The target was the acetolactate synthase 2 regulatory subunit from Actinobacillus.

Target sequence: MQQYHLTLKAHQRPETLERILRVVRHRGFELCTLSAEIQQKVLVLSLVVQSSRELSLLVTQLEKLIDIVEVDYNQ

Starting antibody Fv, numbered sequentially along each chain: VH: EVKLVESGGGLVKPGGSLKLSCAASGFDFDLQQMSWVRQTPEKRLEWVATIFAAPSKTYSLDSVKGRFTFFRDNARNTLYLQMSSLRSEDTAMYFCSRMSGLSGNDYWGQGTLVTVSS VL: DVLMTQTPLSLPVGLGDQASISCRSSQSLMVSNDIIFLEWYLQKPGQSPKLLIYKASNRASGVPDRFSGSGSGTDFTLKISRVEAEDLGVYYCFQSVQYPYTFGGGTKLEIK

The predicted pose of the binder on its target:
Amino acid sequence: MQQYHLTLKAHQRPETLERILRVVRHRGFELCTLSAEIQQKVLVLSLVVQSSRELSLLVTQLEKLIDIVEVDYNQ
Amino acid sequence: EVKLVESGGGLVKPGGSLKLSCAASGFDFDLQQMSWVRQTPEKRLEWVATIFAAPSKTYSLDSVKGRFTFFRDNARNTLYLQMSSLRSEDTAMYFCSRMSGLSGNDYWGQGTLVTVSS
Amino acid sequence: DVLMTQTPLSLPVGLGDQASISCRSSQSLMVSNDIIFLEWYLQKPGQSPKLLIYKASNRASGVPDRFSGSGSGTDFTLKISRVEAEDLGVYYCFQSVQYPYTFGGGTKLEIK
Repeated sequence: MQQYHLTLKAHQRPETLERILRVVRHRGFELCTLSAEIQQKVLVLSLVVQSSRELSLLVTQLEKLIDIVEVDYNQ
Repeated sequence: EVKLVESGGGLVKPGGSLKLSCAASGFDFDLQQMSWVRQTPEKRLEWVATIFAAPSKTYSLDSVKGRFTFFRDNARNTLYLQMSSLRSEDTAMYFCSRMSGLSGNDYWGQGTLVTVSS
Repeated sequence: DVLMTQTPLSLPVGLGDQASISCRSSQSLMVSNDIIFLEWYLQKPGQSPKLLIYKASNRASGVPDRFSGSGSGTDFTLKISRVEAEDLGVYYCFQSVQYPYTFGGGTKLEIK
């Protein structure tokens, strides 16, 4: 069980945040913390998630969302 | 240590083609988005494309769409740029980079020179 | 597209002098006080660009504290408090708030 800190940049649309969170849940990652900043049609989302699964499973699925512009992780 | 090494540049006539490669090591390449950036003879820097870890997702300059194809081979830790229908304005030093506006992680290769001239 | 305008184009300085380079964007690069999509790069002669500053004011690893970035919204400044010979080269600002990502035109820092 390992925690990961992700920062996402996305185009802000009404459904964007919900779609991101659905991917997190469906890929088997537990959401620990969430903060979001929205300005000028840009969403920046900071997540702490935890899972025993490989992070690549989450990152590649998040990137498939049309609105995702960047995914960054720092460990 | 992070290393990025570009290759495949050269001299080509207008309308020609080249394939550039960027060999990557020292980081989890299959988790990282990558970029191509070019520097013109006038020393202007120009972002060309972002290639996501999910290889089907790319953004690129409108001026290169239809002419440049971007792809990556995560098993070989290699980023590729297939150029076709080359024009004189494509003359530049081409860098691959691990460029992010979020974390400021910035590793650049040494570049490979593309010269398009008759 | 976001236009990035740097001034001056060339900045002659003496060693030990303070230097100041301006970058102005055609749109705000700011999402929050802590999230600003503005970077500074230095390209020394014969080398690739290197990251100096990200998020307008954060020094990248290994960057000396004589480099500082400031600004908000559309107006940004890079300062070098005591210029050394290793600081000479071309400085570029860069925005990553929206595609296509764009660089400023560069400012050449050179010896008087």

All structures, and every change's effect on binding, were computed rather than measured.

The first mutant changed heavy asparagine 105 to glycine and light isoleucine 35 to tyrosine, and was predicted to be helpful. Heavy Gly105 gave up only a glancing contact with target Asn74. Light Tyr35 kept isoleucine's packing against target Glu37 and Val44 and also reached Thr7, suggesting that a broad ring suited these strands, though neither change was tested alone. This became the running best.

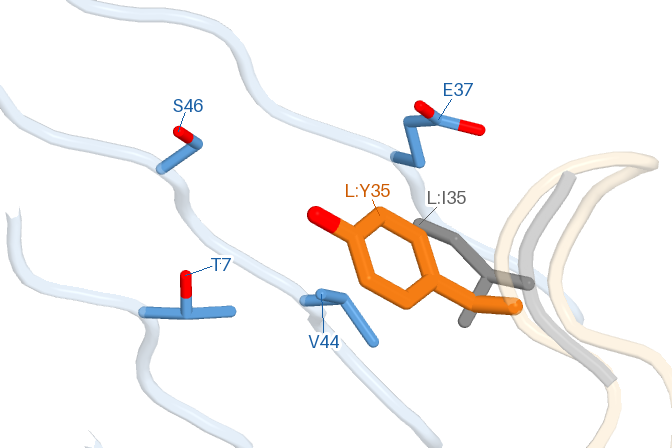
Light isoleucine 35 (gray) to tyrosine (orange), with target Thr7, Glu37, Val44 and Ser46 in blue. Here and below, any dashes link polar atoms that lie close in one sampled model; some don't hold up in repeat predictions, and the text doesn't count them.

Changing heavy glutamine 33 to arginine and light phenylalanine 37 to histidine was predicted to be very harmful. Heavy Gln33 had hydrogen-bonded to target Glu70, while light Phe37 had rested against target Lys9 and Val44. The mutant could not be placed reliably on the target, despite arginine's potential attraction to glutamate.

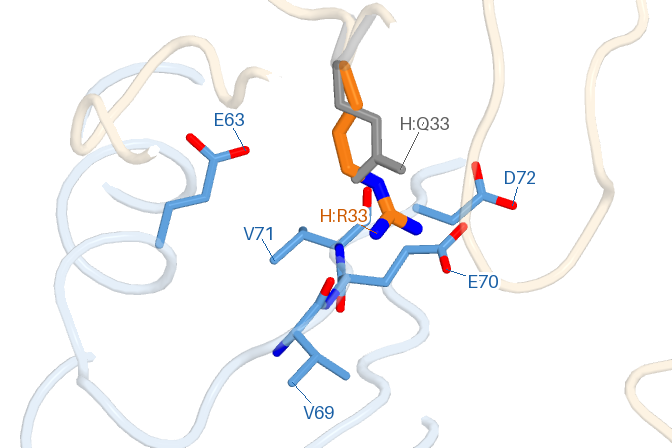
Heavy glutamine 33 to arginine, overlaid on the earlier pose near target Glu63, Glu70 and Asp72.

Heavy leucine 102 to threonine, light serine 96 to alanine and light tyrosine 101 to leucine were together predicted to be severely harmful. No dependable complex emerged. Heavy Leu102 had touched target Thr7 and Asp72, and light Ser96 had bonded to target Lys9 through its backbone, which alanine retains. Light Tyr101 had hydrogen-bonded to target Lys9 and Glu70, which a leucine side chain cannot do.

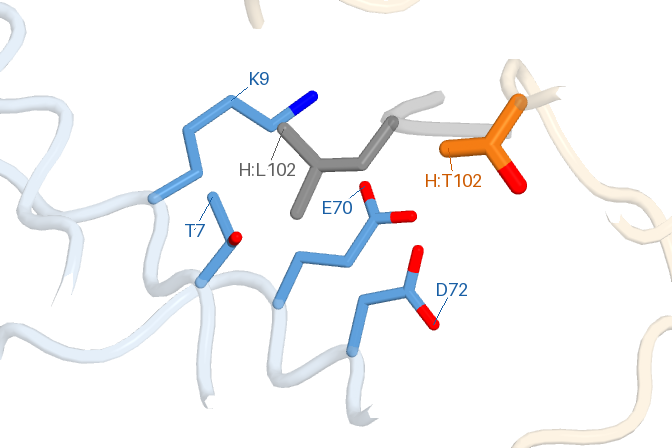
Heavy leucine 102 to threonine, overlaid on the earlier pose near target Thr7, Lys9, Glu70 and Asp72.

For light valine 31 to leucine with light tyrosine 99 to arginine, the predicted effect was very harmful. Light Val31 had nestled among target Glu37, Ile38, Gln39, Val42 and Val44, while light Tyr99 had lain against target Val69 and bonded to its backbone. Crowding or loss of the ring might have mattered, but the new arrangement was uncertain.

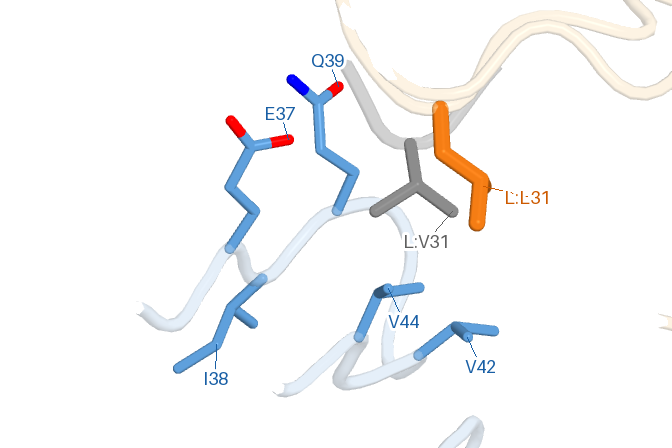
Light valine 31 to leucine, among target Glu37, Ile38, Gln39, Val42 and Val44.

A mutant combining heavy phenylalanine 52 to leucine and light phenylalanine 37 to leucine was predicted to be highly harmful. The heavy ring had covered target Glu63, Val69 and Glu70, and the light ring target Lys9 and Val44. With both flat surfaces gone, the modelling found no convincing fit.

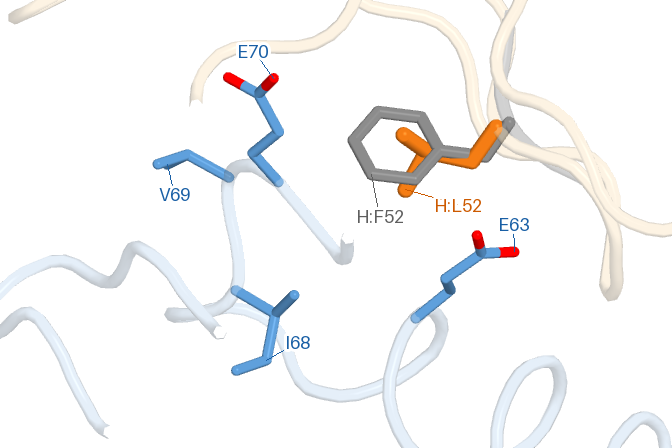
Heavy phenylalanine 52 to leucine, overlaid on the earlier pose near target Glu63, Val69 and Glu70.

Heavy phenylalanine 52 to isoleucine, heavy tyrosine 59 to asparagine and light tyrosine 101 to phenylalanine were jointly predicted to be very harmful. Besides losing the heavy Phe52 ring, this shortened heavy residue 59, which had bonded to the backbone of target Ile68, and removed light Tyr101's hydrogen-bonding hydroxyl. The antibody's placement was unresolved.

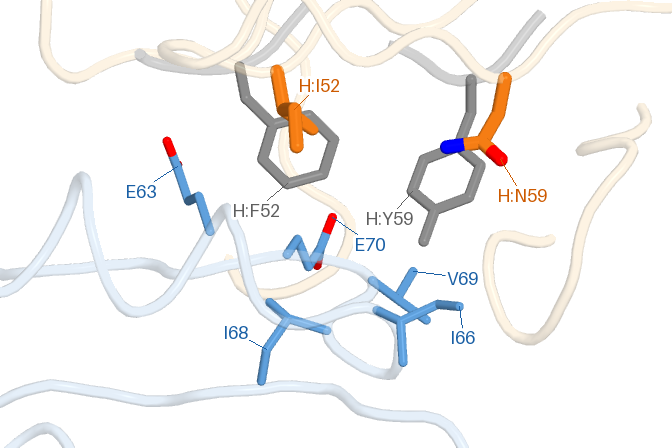
Heavy phenylalanine 52 to isoleucine and tyrosine 59 to asparagine, beside target Glu63, Ile68 and Val69.

Pairing heavy glutamine 32 to leucine with heavy phenylalanine 52 to valine was predicted to be strongly harmful. Heavy Gln32 had bonded to target Tyr73 through its backbone. Valine was probably too short to replace the ring's packing, but no trustworthy structure was available to check this.

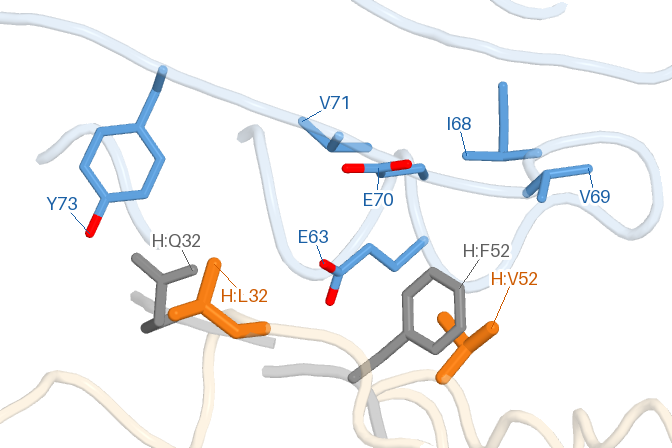
Heavy phenylalanine 52 to valine and glutamine 32 to leucine, near target Glu63, Val69, Glu70 and Tyr73.

Light serine 32 to tyrosine plus light tyrosine 99 to arginine was predicted to be very harmful. A bulky ring replaced the small serine beside target Glu37, and no clear binding mode remained. Both mutants containing light Arg99 fared badly, which suggested, without isolating it, that tyrosine's hold on target Val69 mattered.

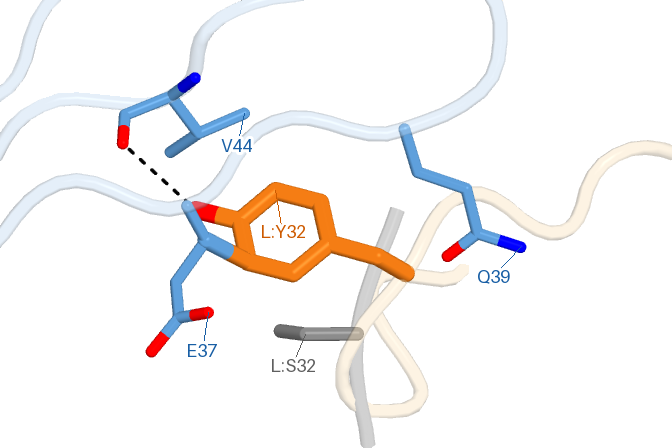
Light serine 32 to tyrosine, beside target Glu37, Gln39 and Val44.

Changing heavy phenylalanine 52 to leucine and heavy serine 100 to threonine was predicted to be harmless, but no improvement. Heavy Leu52 retained packing only on target Glu63, and light Tyr99 lost its bond to target Val69. Heavy Thr100, like serine, merely grazed target Glu70 and Asp72. Tolerance of leucine here cast suspicion on light Leu37 in the earlier double-leucine mutant. The running best stayed unchanged.

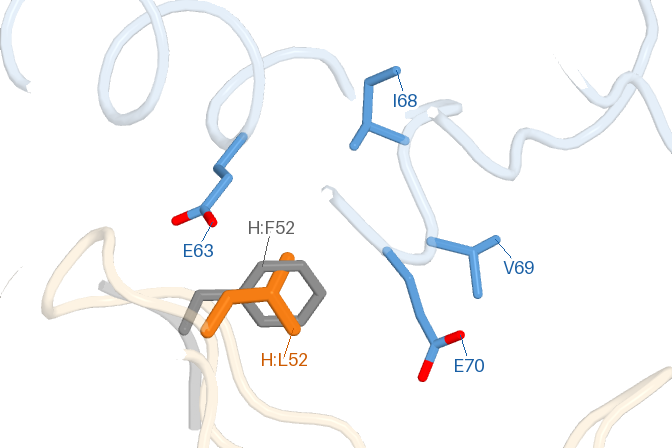
Heavy phenylalanine 52 to leucine, with target Glu63, Ile68, Val69 and Glu70.

On its own, light tyrosine 35 to aspartate was predicted to be harmful. Aspartate still touched target Val44 but lost Thr7 and Glu37. Reduced coverage and a negative charge near Glu37 plausibly outweighed new hydrogen bonds from heavy Asp28 and Gln33.

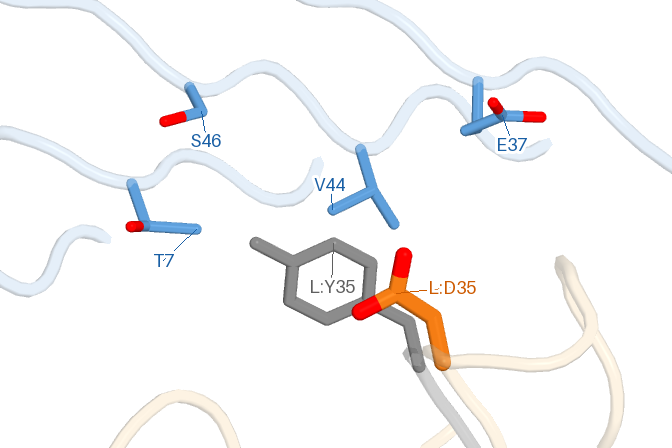
Light tyrosine 35 to aspartate, with target Thr7, Glu37, Val44 and Ser46.

Heavy leucine 102 to tyrosine with light tyrosine 35 to leucine was predicted to be harmful. Heavy Tyr102 kept target Thr7 but traded Asp72 for Val44, while light Leu35 no longer reached target Thr7. Heavy Gly101 also lost its backbone bond to target Glu70, and light Val31 lost some packing, suggesting a wider disturbance.

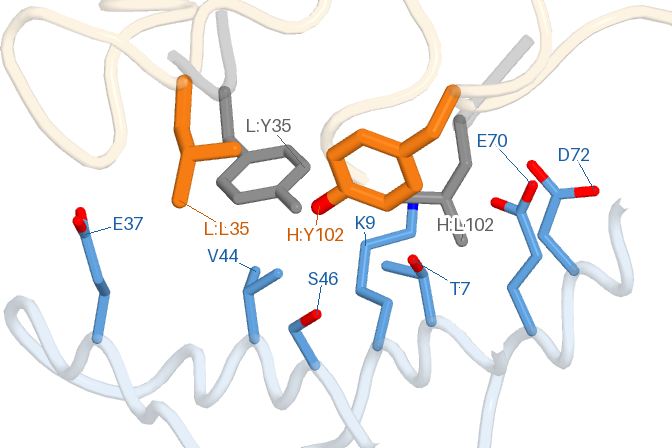
Heavy leucine 102 to tyrosine and light tyrosine 35 to leucine, near target Thr7, Glu37, Val44 and Asp72.

Alone, heavy leucine 102 to phenylalanine was predicted to be helpful. The ring kept target Thr7 and Asp72 and added Leu8, Lys9, Val44 and Glu70, although light Tyr101 lost its bond to target Glu70. A flat, nonpolar face probably suited the carbon portions of these strand residues. Tyrosine's poorer showing could have reflected its hydroxyl or its companion change. Heavy Phe102 joined the running best.

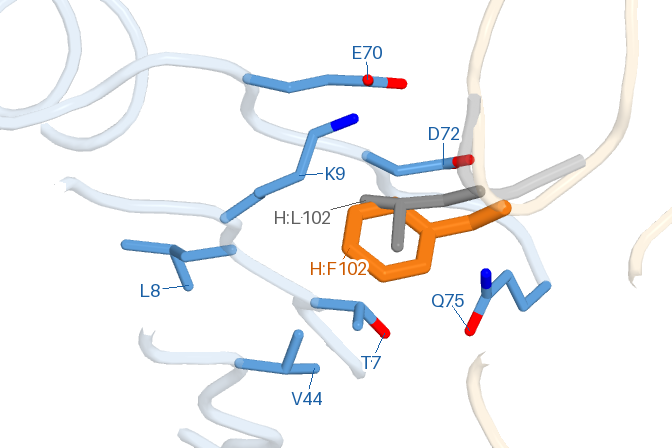
Heavy leucine 102 to phenylalanine, with target Thr7, Leu8, Lys9, Val44, Glu70 and Asp72.

Heavy alanine 54 to serine, heavy serine 100 to threonine and light valine 97 to isoleucine were together predicted to be helpful. Heavy Ser54 kept its contact with target Thr60 and backbone bond to Glu63, while its packing shifted from Lys64 to Glu63. Heavy Thr100 lost serine's bond to target Glu70 but kept that to Asp72 and packed against it. Light Ile97 remained marginal. No single change could be credited, and all were carried forward.

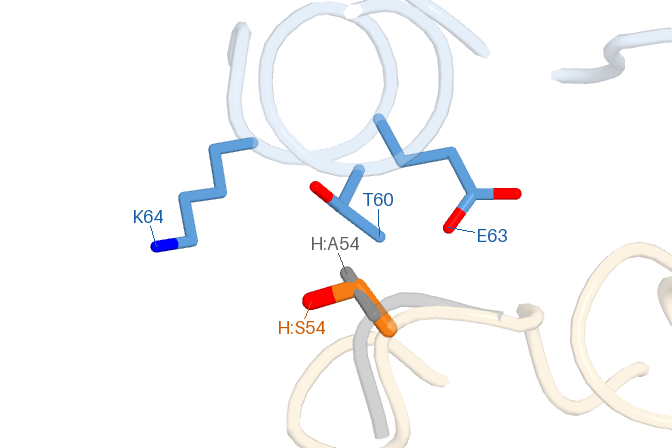
Heavy alanine 54 to serine, beside target Thr60, Glu63 and Lys64.

For heavy phenylalanine 52 to tyrosine, light serine 32 to aspartate and light lysine 55 to arginine, the predicted effect was severely harmful. Light Lys55 had made no lasting contact. The added hydroxyl might have crowded the heavy Phe52 site, or light Asp32 might have repelled target Glu37, but the complex was too uncertain to tell.

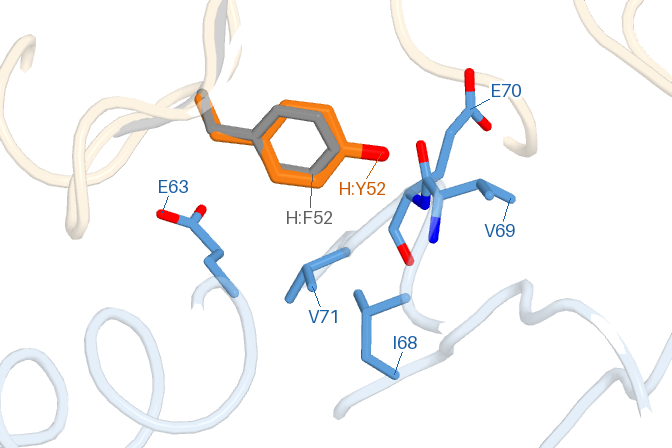
Heavy phenylalanine 52 to tyrosine, overlaid on the earlier pose near target Glu63, Val69 and Glu70.

Combining heavy serine 56 to valine with heavy glycine 101 to serine was predicted to be helpful. Where serine had lacked a stable contact, heavy Val56 leaned on the target helix at Glu63 and Lys64. Heavy Ser101 preserved glycine's backbone bond to target Glu70 and added side-chain bonds to Lys9 and Glu70, as a hydroxyl can both accept and donate. Heavy Leu31 lost contact with target Ser56 and Tyr73. Both changes entered the running best.

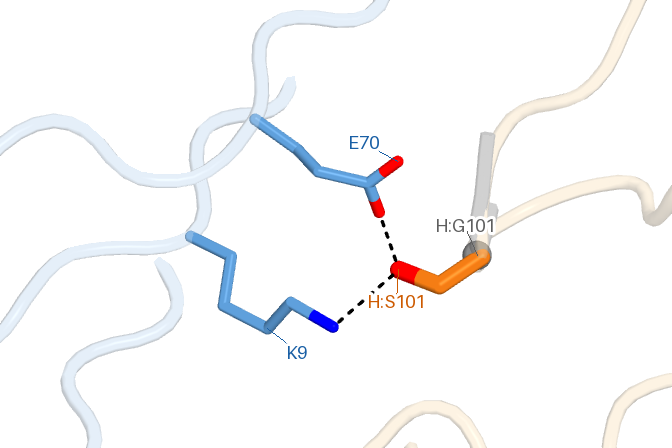
Heavy glycine 101 to serine, with target Lys9 and Glu70.

Heavy aspartate 30 to histidine, heavy phenylalanine 52 to leucine and light methionine 30 to glutamate were jointly predicted to be harmful. Both new residues at position 30 only brushed the target. Heavy Leu52 kept target Glu63 but lost Ile68, Val69 and Glu70, while heavy Ser54 and Val56 lost helix contacts. Leucine, tolerated earlier, perhaps cost more once these neighbours had changed.

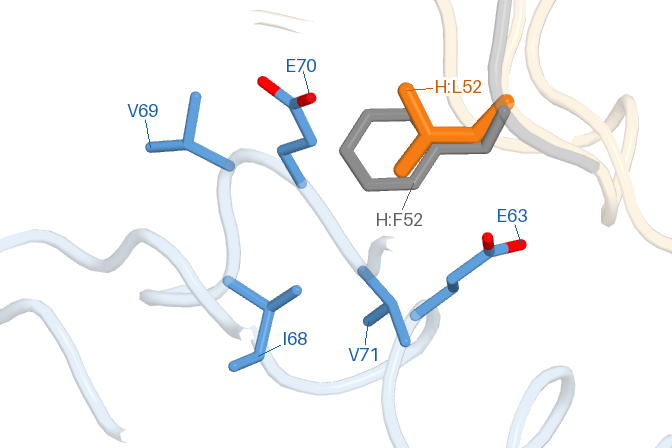
Heavy phenylalanine 52 to leucine, among target Glu63, Ile68, Val69, Glu70 and Val71.

A mutant carrying heavy phenylalanine 52 to leucine, light methionine 30 to glutamate and light phenylalanine 37 to leucine was predicted to be very harmful. It yielded no reliable complex. Comparison with the preceding mutant again implicated the loss of light Phe37's packing against target Lys9 and Val44.

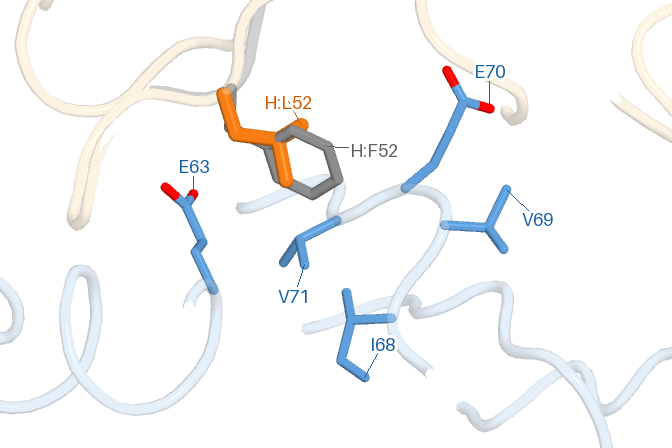
Heavy phenylalanine 52 to leucine, overlaid on the earlier pose near target Glu63, Ile68, Val69 and Glu70.

The overall best design, predicted to bind far better than the start, carried heavy Ser54, Val56, Thr100, Ser101, Phe102 and Gly105, with light Tyr35 and Ile97.

Final sequence: VH: EVKLVESGGGLVKPGGSLKLSCAASGFDFDLQQMSWVRQTPEKRLEWVATIFASPVKTYSLDSVKGRFTFFRDNARNTLYLQMSSLRSEDTAMYFCSRMTSFSGGDYWGQGTLVTVSS VL: DVLMTQTPLSLPVGLGDQASISCRSSQSLMVSNDYIFLEWYLQKPGQSPKLLIYKASNRASGVPDRFSGSGSGTDFTLKISRVEAEDLGVYYCFQSIQYPYTFGGGTKLEIK

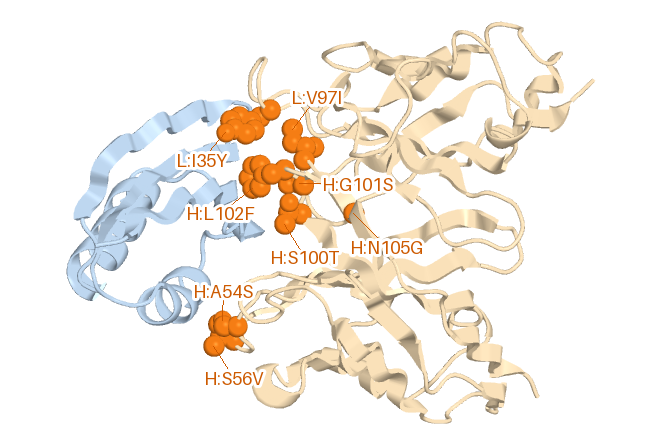
The final complex, with the target pale blue, the antibody pale orange and changed side chains as orange spheres.

Against the target's strands, the predictions favored broad aromatic side chains at heavy Phe102, light Tyr35 and light Phe37, together covering target Thr7, Lys9, Glu37 and Val44, with compact light Val31 alongside. Small hydroxyl-bearing residues at heavy 100 and 101 appeared to suit target Lys9, Glu70 and Asp72. Around the helix, the favored combination was heavy Phe52, Ser54 and Val56, while heavy Lys57, heavy Tyr59 and light Tyr99 hydrogen-bonded to nearby target backbone.

The predictions disfavored adding acidic residues near target Glu37. They also argued against replacing heavy Phe52 or light Phe37, Tyr99 and Tyr101, though that evidence came only from combined changes, and heavy Leu52 was tolerated once.